Tuning a nanobody against acylphosphatase

The target is acylphosphatase, a small enzyme that hydrolyzes acyl phosphates. The site for the nanobody spans one face of a helix, nearby loops and parts of the strands beside them.

Target sequence: MPRLHLRIRGHVQGVFFRVSAVEQALDLRLTGWVRNRNDGSIEIVAEGPEDSLAALRAWCEHGPPGADVQGIEESEDAPTGKFEDFTVRSNV

Starting nanobody: QVQLQESGGGLVQAGGSLRLSCAASGYSISIFTMGWYRQAPGKEREFVAAIDTGGKTNYADSVKGRFTISRDNAKNTVYLQMNSLKPEDTAVYYCAAAFIRRGYARRYWGQGTQVTVSS

Predicted complex (target, then binder):
Amino acid sequence: MPRLHLRIRGHVQGVFFRVSAVEQALDLRLTGWVRNRNDGSIEIVAEGPEDSLAALRAWCEHGPPGADVQGIEESEDAPTGKFEDFTVRSNV
Amino acid sequence: QVQLQESGGGLVQAGGSLRLSCAASGYSISIFTMGWYRQAPGKEREFVAAIDTGGKTNYADSVKGRFTISRDNAKNTVYLQMNSLKPEDTAVYYCAAAFIRRGYARRYWGQGTQVTVSS
């Protein structure tokens, strides 16, 4: 199963980004997680069908209303298949 | 489940003020990030303001300096003080609550209250 790993930069914290990402991912039937990072960025890991991952990536280019996404860095990770839901993880 | 009910909307002249309230039931708002959104006819719902559990606030650029979000956990209510209102502030205003914990995140919406700002 394909995997997406994003680091999202900009004015992206404090604008309901994490809960909005959970809603998007669940609507797309993706599994994984989202978290805030101490550097001000949002980190997302998602697993699922390629078309659903592409839709999530496209949404992240703008984020929820109020977000100002200034950049997205995508990392290559091997899919794990271990996620059963899409959740929020503790900040780091 | 938390239920959210907005009040305080109405018709106001440009330059005027209104205070919106969002009363919550079912859970204490102390565990939620609370916020306000608005939606004008034919437009997408937009972010207005948010206040987290620690009291940190964020505002849309279009309302900074005119609107103030606050919370009163004892009354289980969040407020939006809207000053210097403009016709472009006309919209349905929605209260939102987000519960965010490790492994669980949910957002809840109120039914909305109409604000109309006349010239």
């Amino acid at each position: 199963m394909p995997r997406l790993h994003l680091r999202i930069r900009g004015h992206v914290q404090g604008v309901f980004f994490r809960v909005s990402a959970v809603e998007q991912a669940l609507d797309l039937r993706l599994t994984g997680w989202v978290r805030n990072r101490n550097d001000g960025s949002i980190e997302i890991v998602a697993e699922g069908p390629e078309d659903s991952l592409a839709a999530l990536r496209a949404w992240c280019e703008h984020g929820p209303p109020g977000a100002d996404v200034q950049g997205i860095e995508e990392s290559e990770d091997a899919p794990t298949g271990k996620f059963e839901d899409f959740t929020v993880r503790s900040n780091v | 489940q938390v239920q959210l009910q907005e009040s305080g909307g109405g018709l106001v002249q440009a330059g005027g003020s209104l205070r919106l309230s969002c009363a919550a039931s079912g859970y204490s708002i102390s565990i939620f990030t609370m916020g306000w959104y608005r939606q004008a006819p034919g437009k997408e719902r937009e972010f207005v303001a948010a206040i987290d559990t620690g009291g940190k606030t964020n505002y849309a650029d279009s309302v900074k300096g005119r609107f103030t979000i606050s919370r009163d956990n004892a009354k289980n209510t969040v407020y939006l003080q809207m000053n210097s209102l403009k016709p472009e502030d006309t919209a349905v205003y929605y209260c939102a609550a987000a519960f965010i914990r490790r492994g669980y995140a949910r957002r809840y919406w109120g039914q909305g209250t109409q604000v109309t700002v006349s010239s």

Residues are numbered sequentially along each chain, not by an antibody scheme. All structures and effects on binding here are computed, not measured.

At the start, binder T33, Y37, F47, A50 and A98 surround target F16, and binder N58 meets target H11 and G14. CDR3 covers the target's helix, from R18 to E23, and reaches its strand residue V88. Each variant is made from the best design so far, called the template, and compared with it.

The first variant combines R102D, G103K and A105K in CDR3 and is expected to be a far weaker binder. In the template, G103 forms a backbone hydrogen bond with target V88, while R102 and A105 only graze the target. The variant cannot be placed reliably. Lysines may be too bulky and charged for positions beside target valines, but no single edit can be blamed.

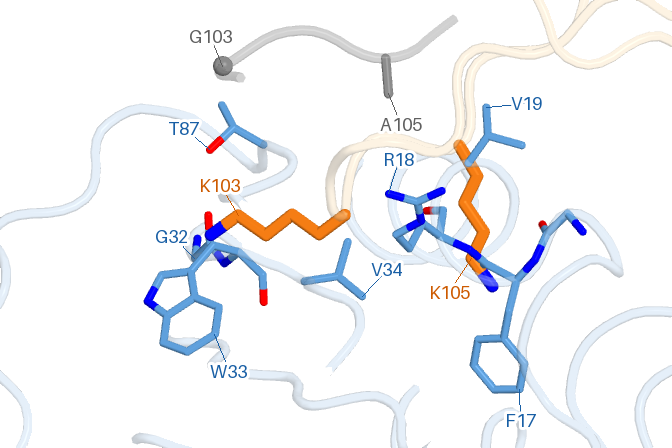
A105K and G103K laid onto the template's pose, with old side chains gray, new ones orange and target residues, including F16, R18, V19 and T87, blue. These views use one predicted model apiece and draw its polar contacts as dashes; the description keeps to bonds found in a majority of the models.

With R107Y, predicted affinity is much lower. The CDR3 arginine lies against target V19, hydrogen bonds to S20 and forms a salt bridge with E23. Tyrosine yields no dependable model of the complex, perhaps because a rigid ring cannot follow the arginine's path along the helix.

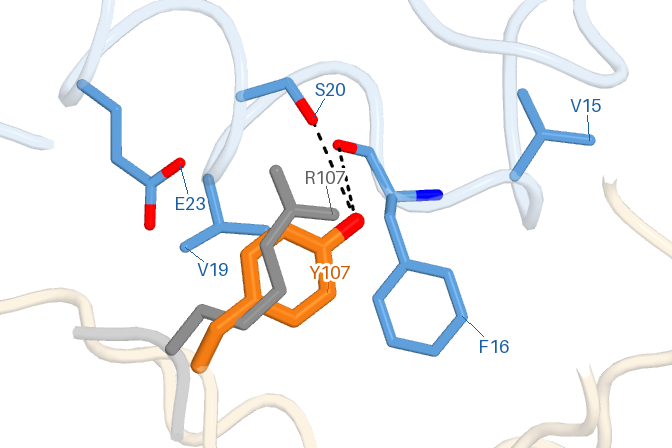
R107Y beside target F16, V19, S20 and E23.

G35L, in CDR1, is strongly disfavored by the calculation. The glycine just brushes target F16, and with leucine the binding arrangement becomes uncertain. The absence of a side chain here probably leaves room for the target's ring.

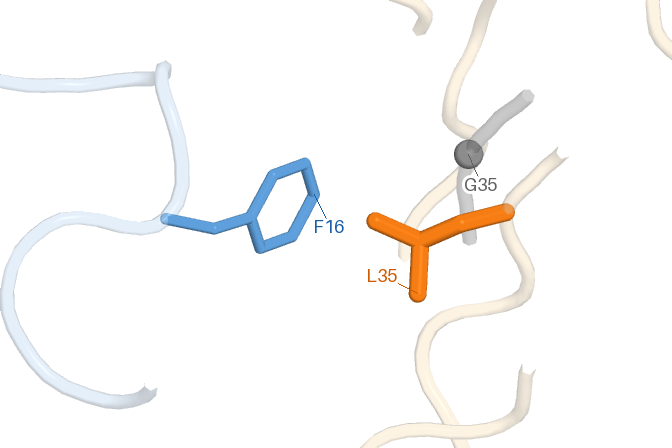
G35L next to target F16.

R107M leaves predicted affinity about the same. Methionine gives up the polar bonds to target S20 and E23, but keeps contact with V19 and adds F16. The salt bridge therefore appears replaceable when a flexible, unbranched chain supplies nonpolar packing. The template keeps its arginine.

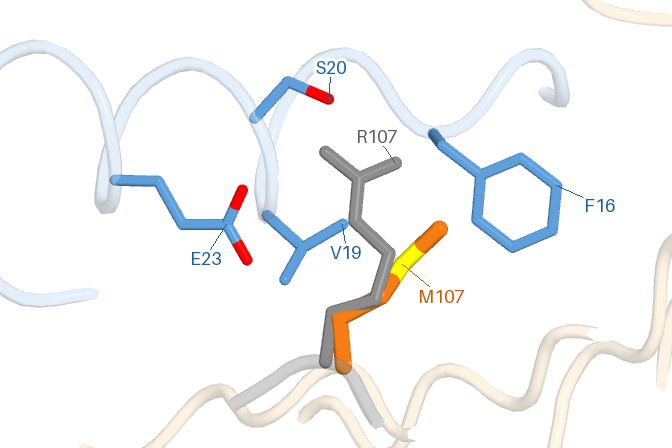
R107M with target F16, V19, S20 and E23.

The F99L variant is predicted to bind more tightly. Neither side chain at this CDR3 position makes sustained contact with the target, but binder A105 now rests against target V22. The smaller leucine may let the loop settle closer to the helix. F99L joins the template.

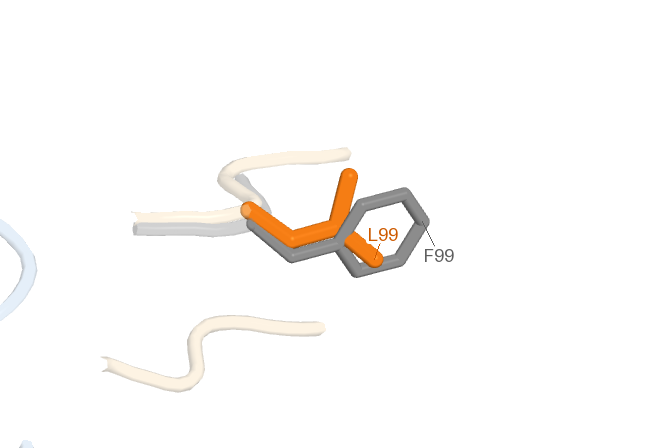
F99L, with no target residue near enough to draw.

Together, G35R, A50T and A105L are predicted to impair binding severely. In the template, G35 and A50 border target F16, and A105 fits against target V19 and V22. No convincing complex emerges for the variant. All three edits enlarge small residues facing the target, so crowding is plausible, though their effects cannot be separated.

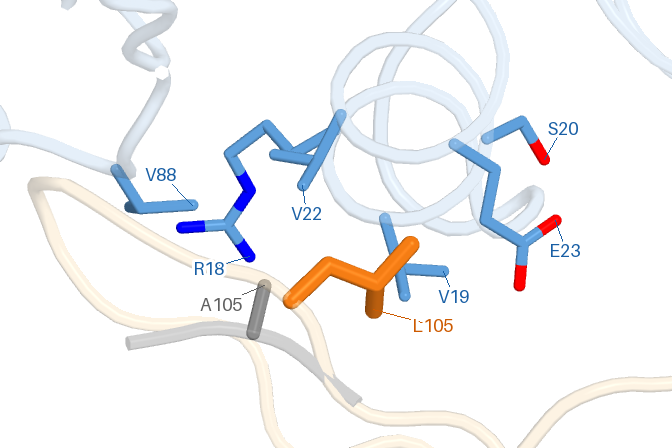
A105L laid onto the template's pose, near target V19, V22, E23 and V88.

N58G, in CDR2, is expected to give a weaker binder. The asparagine's hydrogen bond to target H11 gives way to a backbone bond with target G14, and binder G103 loses its bond to target V88. The new bond apparently does not make up for these losses.

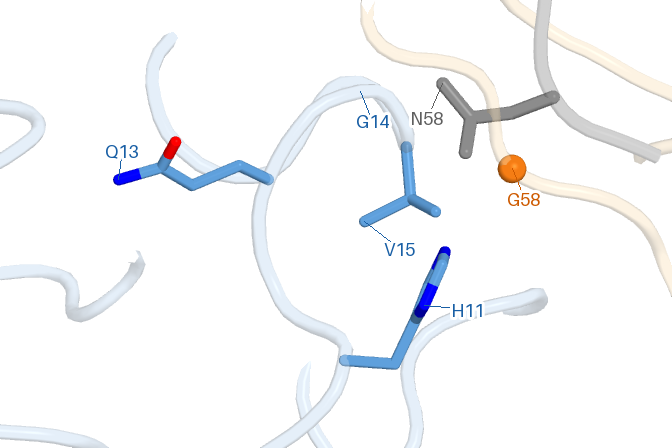
N58G beside target H11, Q13, G14 and V15.

N58Y puts a large residue at the same position, and predicted affinity is lower. Tyrosine leans on target Q13 and G14 without bonding to H11. Around target F16, binder A96 gains contact while A50 loses it, suggesting that the ring shifts how the nanobody sits.

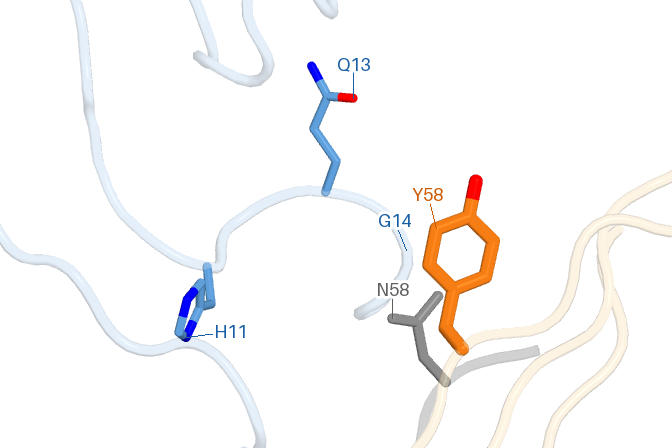
N58Y with target H11, Q13 and G14.

A variant carrying N58D, I100L and R101G is predicted to bind far more weakly. In the template, N58 bonds to target H11, I100 nestles against target R18, V19 and V88, and R101 skims that last valine. The variant's placement is too uncertain to read contacts from. Altered packing, a more negative charge or a looser loop could each contribute.

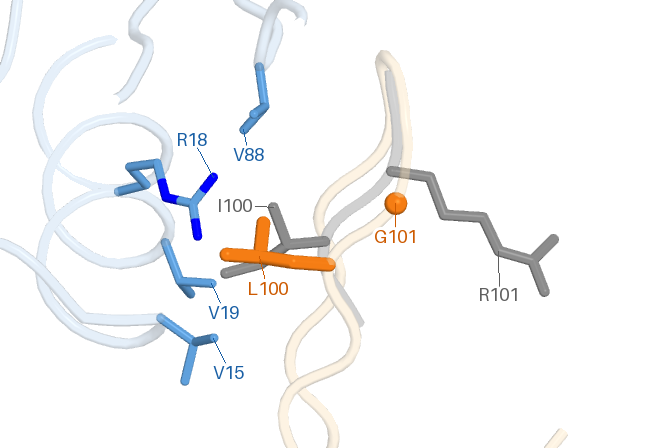
I100L and R101G near target V15, R18, V19 and V88.

The calculation heavily disfavors R107F. The arginine's contacts with target V19, S20 and E23 are replaced by no reliable arrangement. Since methionine is tolerated and both aromatic residues fare badly, ring shape is a likelier cause than loss of charge alone.

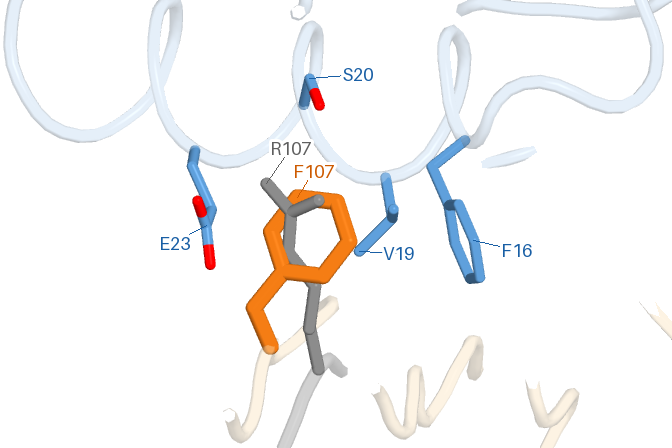
R107F beside target F16, V19, S20 and E23.

M34V, in CDR1, is predicted to improve binding. Both residues make only glancing contact with target F16, so the contacts do not explain the gain. This position usually points into a nanobody's core, where valine might adjust the strand carrying binder T33 and G35. The template now holds M34V and F99L.

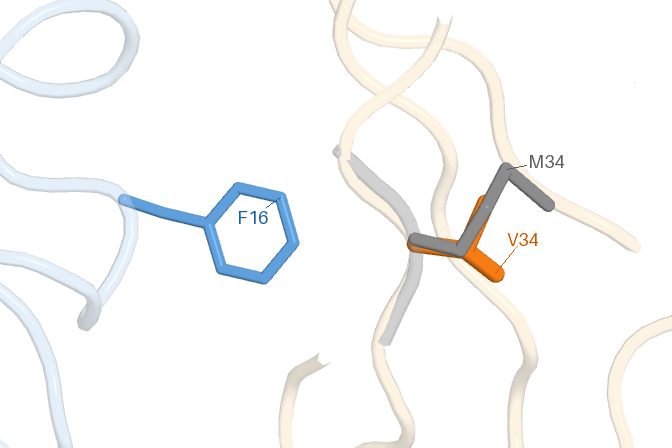
M34V near target F16.

On this template, N58H lowers predicted affinity. Histidine lies against target G14 as asparagine does, but binder A50 loses contact with target F16. As with tyrosine, a ring here may disturb the neighboring fit.

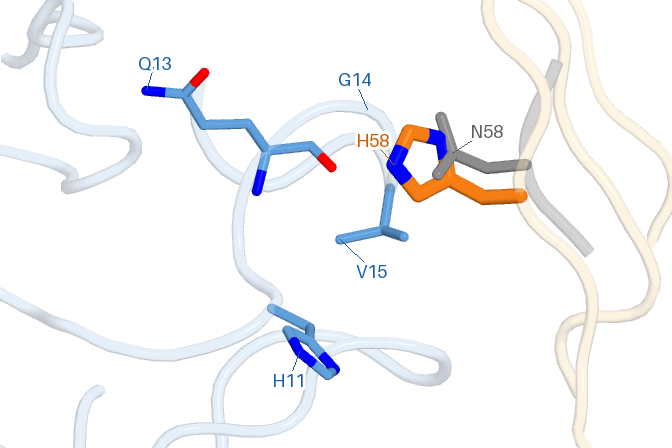
N58H with target H11, Q13, G14 and V15.

The combination of S28T, G55V and R102G is favored by the calculation. Binder positions 28 and 55 have no lasting target contact before or after, and R102G removes only a faint touch on target V88 and S90. The contacts offer no explanation, and no one edit can take the credit. All three enter the template.

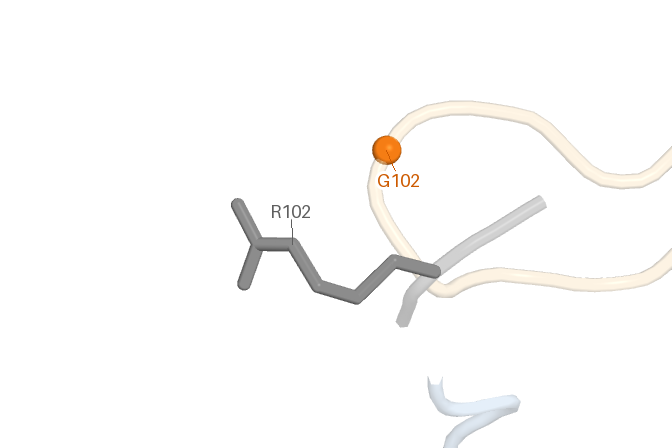
R102G with the earlier binder laid onto the new pose and no target residue close enough to show.

Y104K, in CDR3, makes little difference to predicted binding. Tyrosine hardly reaches target D85, whereas lysine forms a salt bridge with it. Surface charge pairs often repay little more than the cost of displacing water, which may be the case here. The edit is not kept.

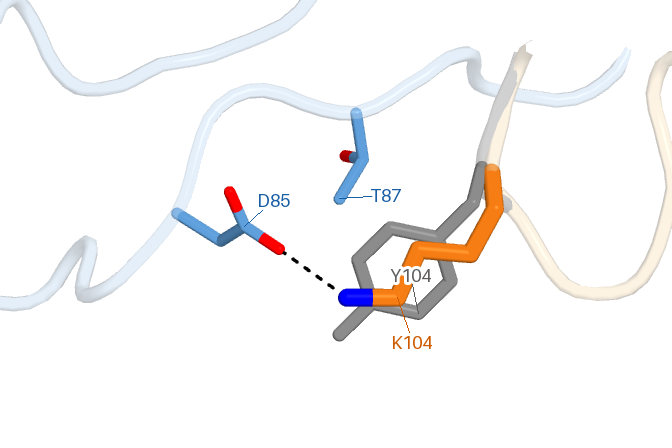
Y104K beside target D85 and T87.

N58H is tried again on the updated template and is predicted to bind more weakly. Contact with target G14 persists, but the asparagine's hydrogen bond to target H11 is gone. The lost contact differs between the two histidine variants, yet both suggest that the compact amide fits better.

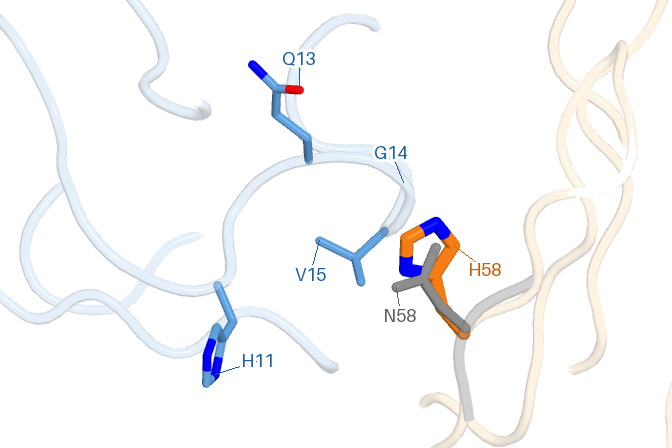
N58H on the updated template, near target H11, Q13, G14 and V15.

With T33D, N58S and L99R, the nanobody is expected to be a weaker binder. Its D33 still touches target F16, its S58 bonds to the backbone of target G14 instead of to H11, and position 99 remains without steady contact. Binder Y37 also loses target P65, and binder I100 loses target R18. A charge beside the phenyl ring may be costly, as may the lost contacts, but the edits are not tested separately. The template stands.

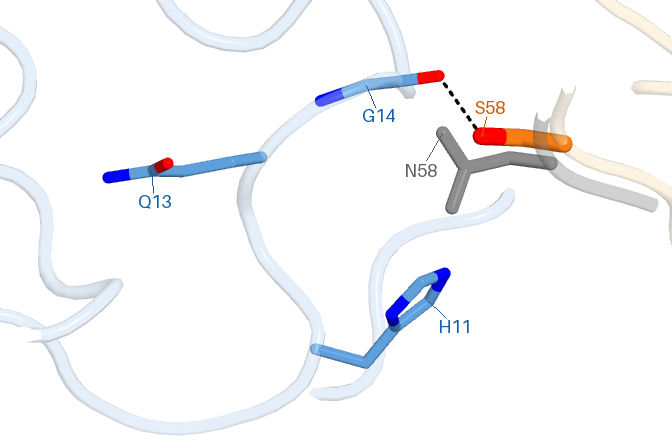
N58S with target H11, Q13 and G14.

The best design overall carries S28T, M34V, G55V, F99L and R102G. It is predicted to bind far more tightly than the starting nanobody, and its interface is modelled with confidence.

Final nanobody: QVQLQESGGGLVQAGGSLRLSCAASGYTISIFTVGWYRQAPGKEREFVAAIDTGVKTNYADSVKGRFTISRDNAKNTVYLQMNSLKPEDTAVYYCAAALIRGGYARRYWGQGTQVTVSS

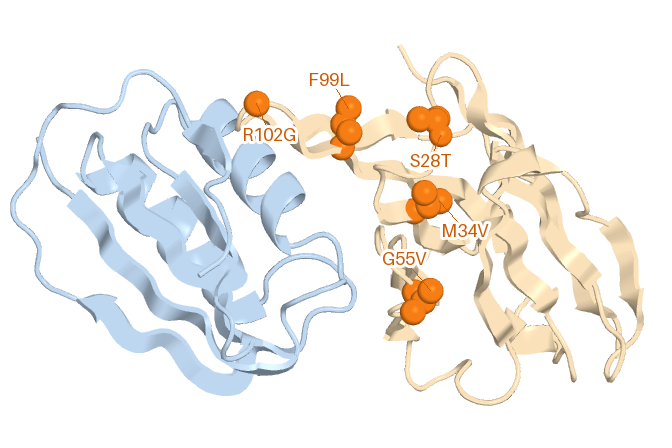
The final complex, with the target pale blue, the binder pale orange and side chains that differ from the start as orange spheres.

Against this target, the predictions favor a binder that encloses target F16 with aromatic Y37 and F47 and small, uncharged T33, G35, A50 and A98. Binder F47 also covers target V15, P65 and G66. At binder position 58, facing target H11 and G14, asparagine is preferred to every replacement tried. In CDR3, the favored design has nonpolar I100 against target R18 and V88, G103 bonded to the target's backbone at V88, and small A105 against target V19 and V22. Binder position 107 suits a long, flexible chain, either arginine or methionine.

The predictions argue against rings at binder positions 58 and 107 and bulk at 35. They also suggest caution with larger residues at 50, 103 and 105, although these are tested only in combinations. The computed gains come from keeping the main contact residues and editing positions that touch the target lightly or not at all.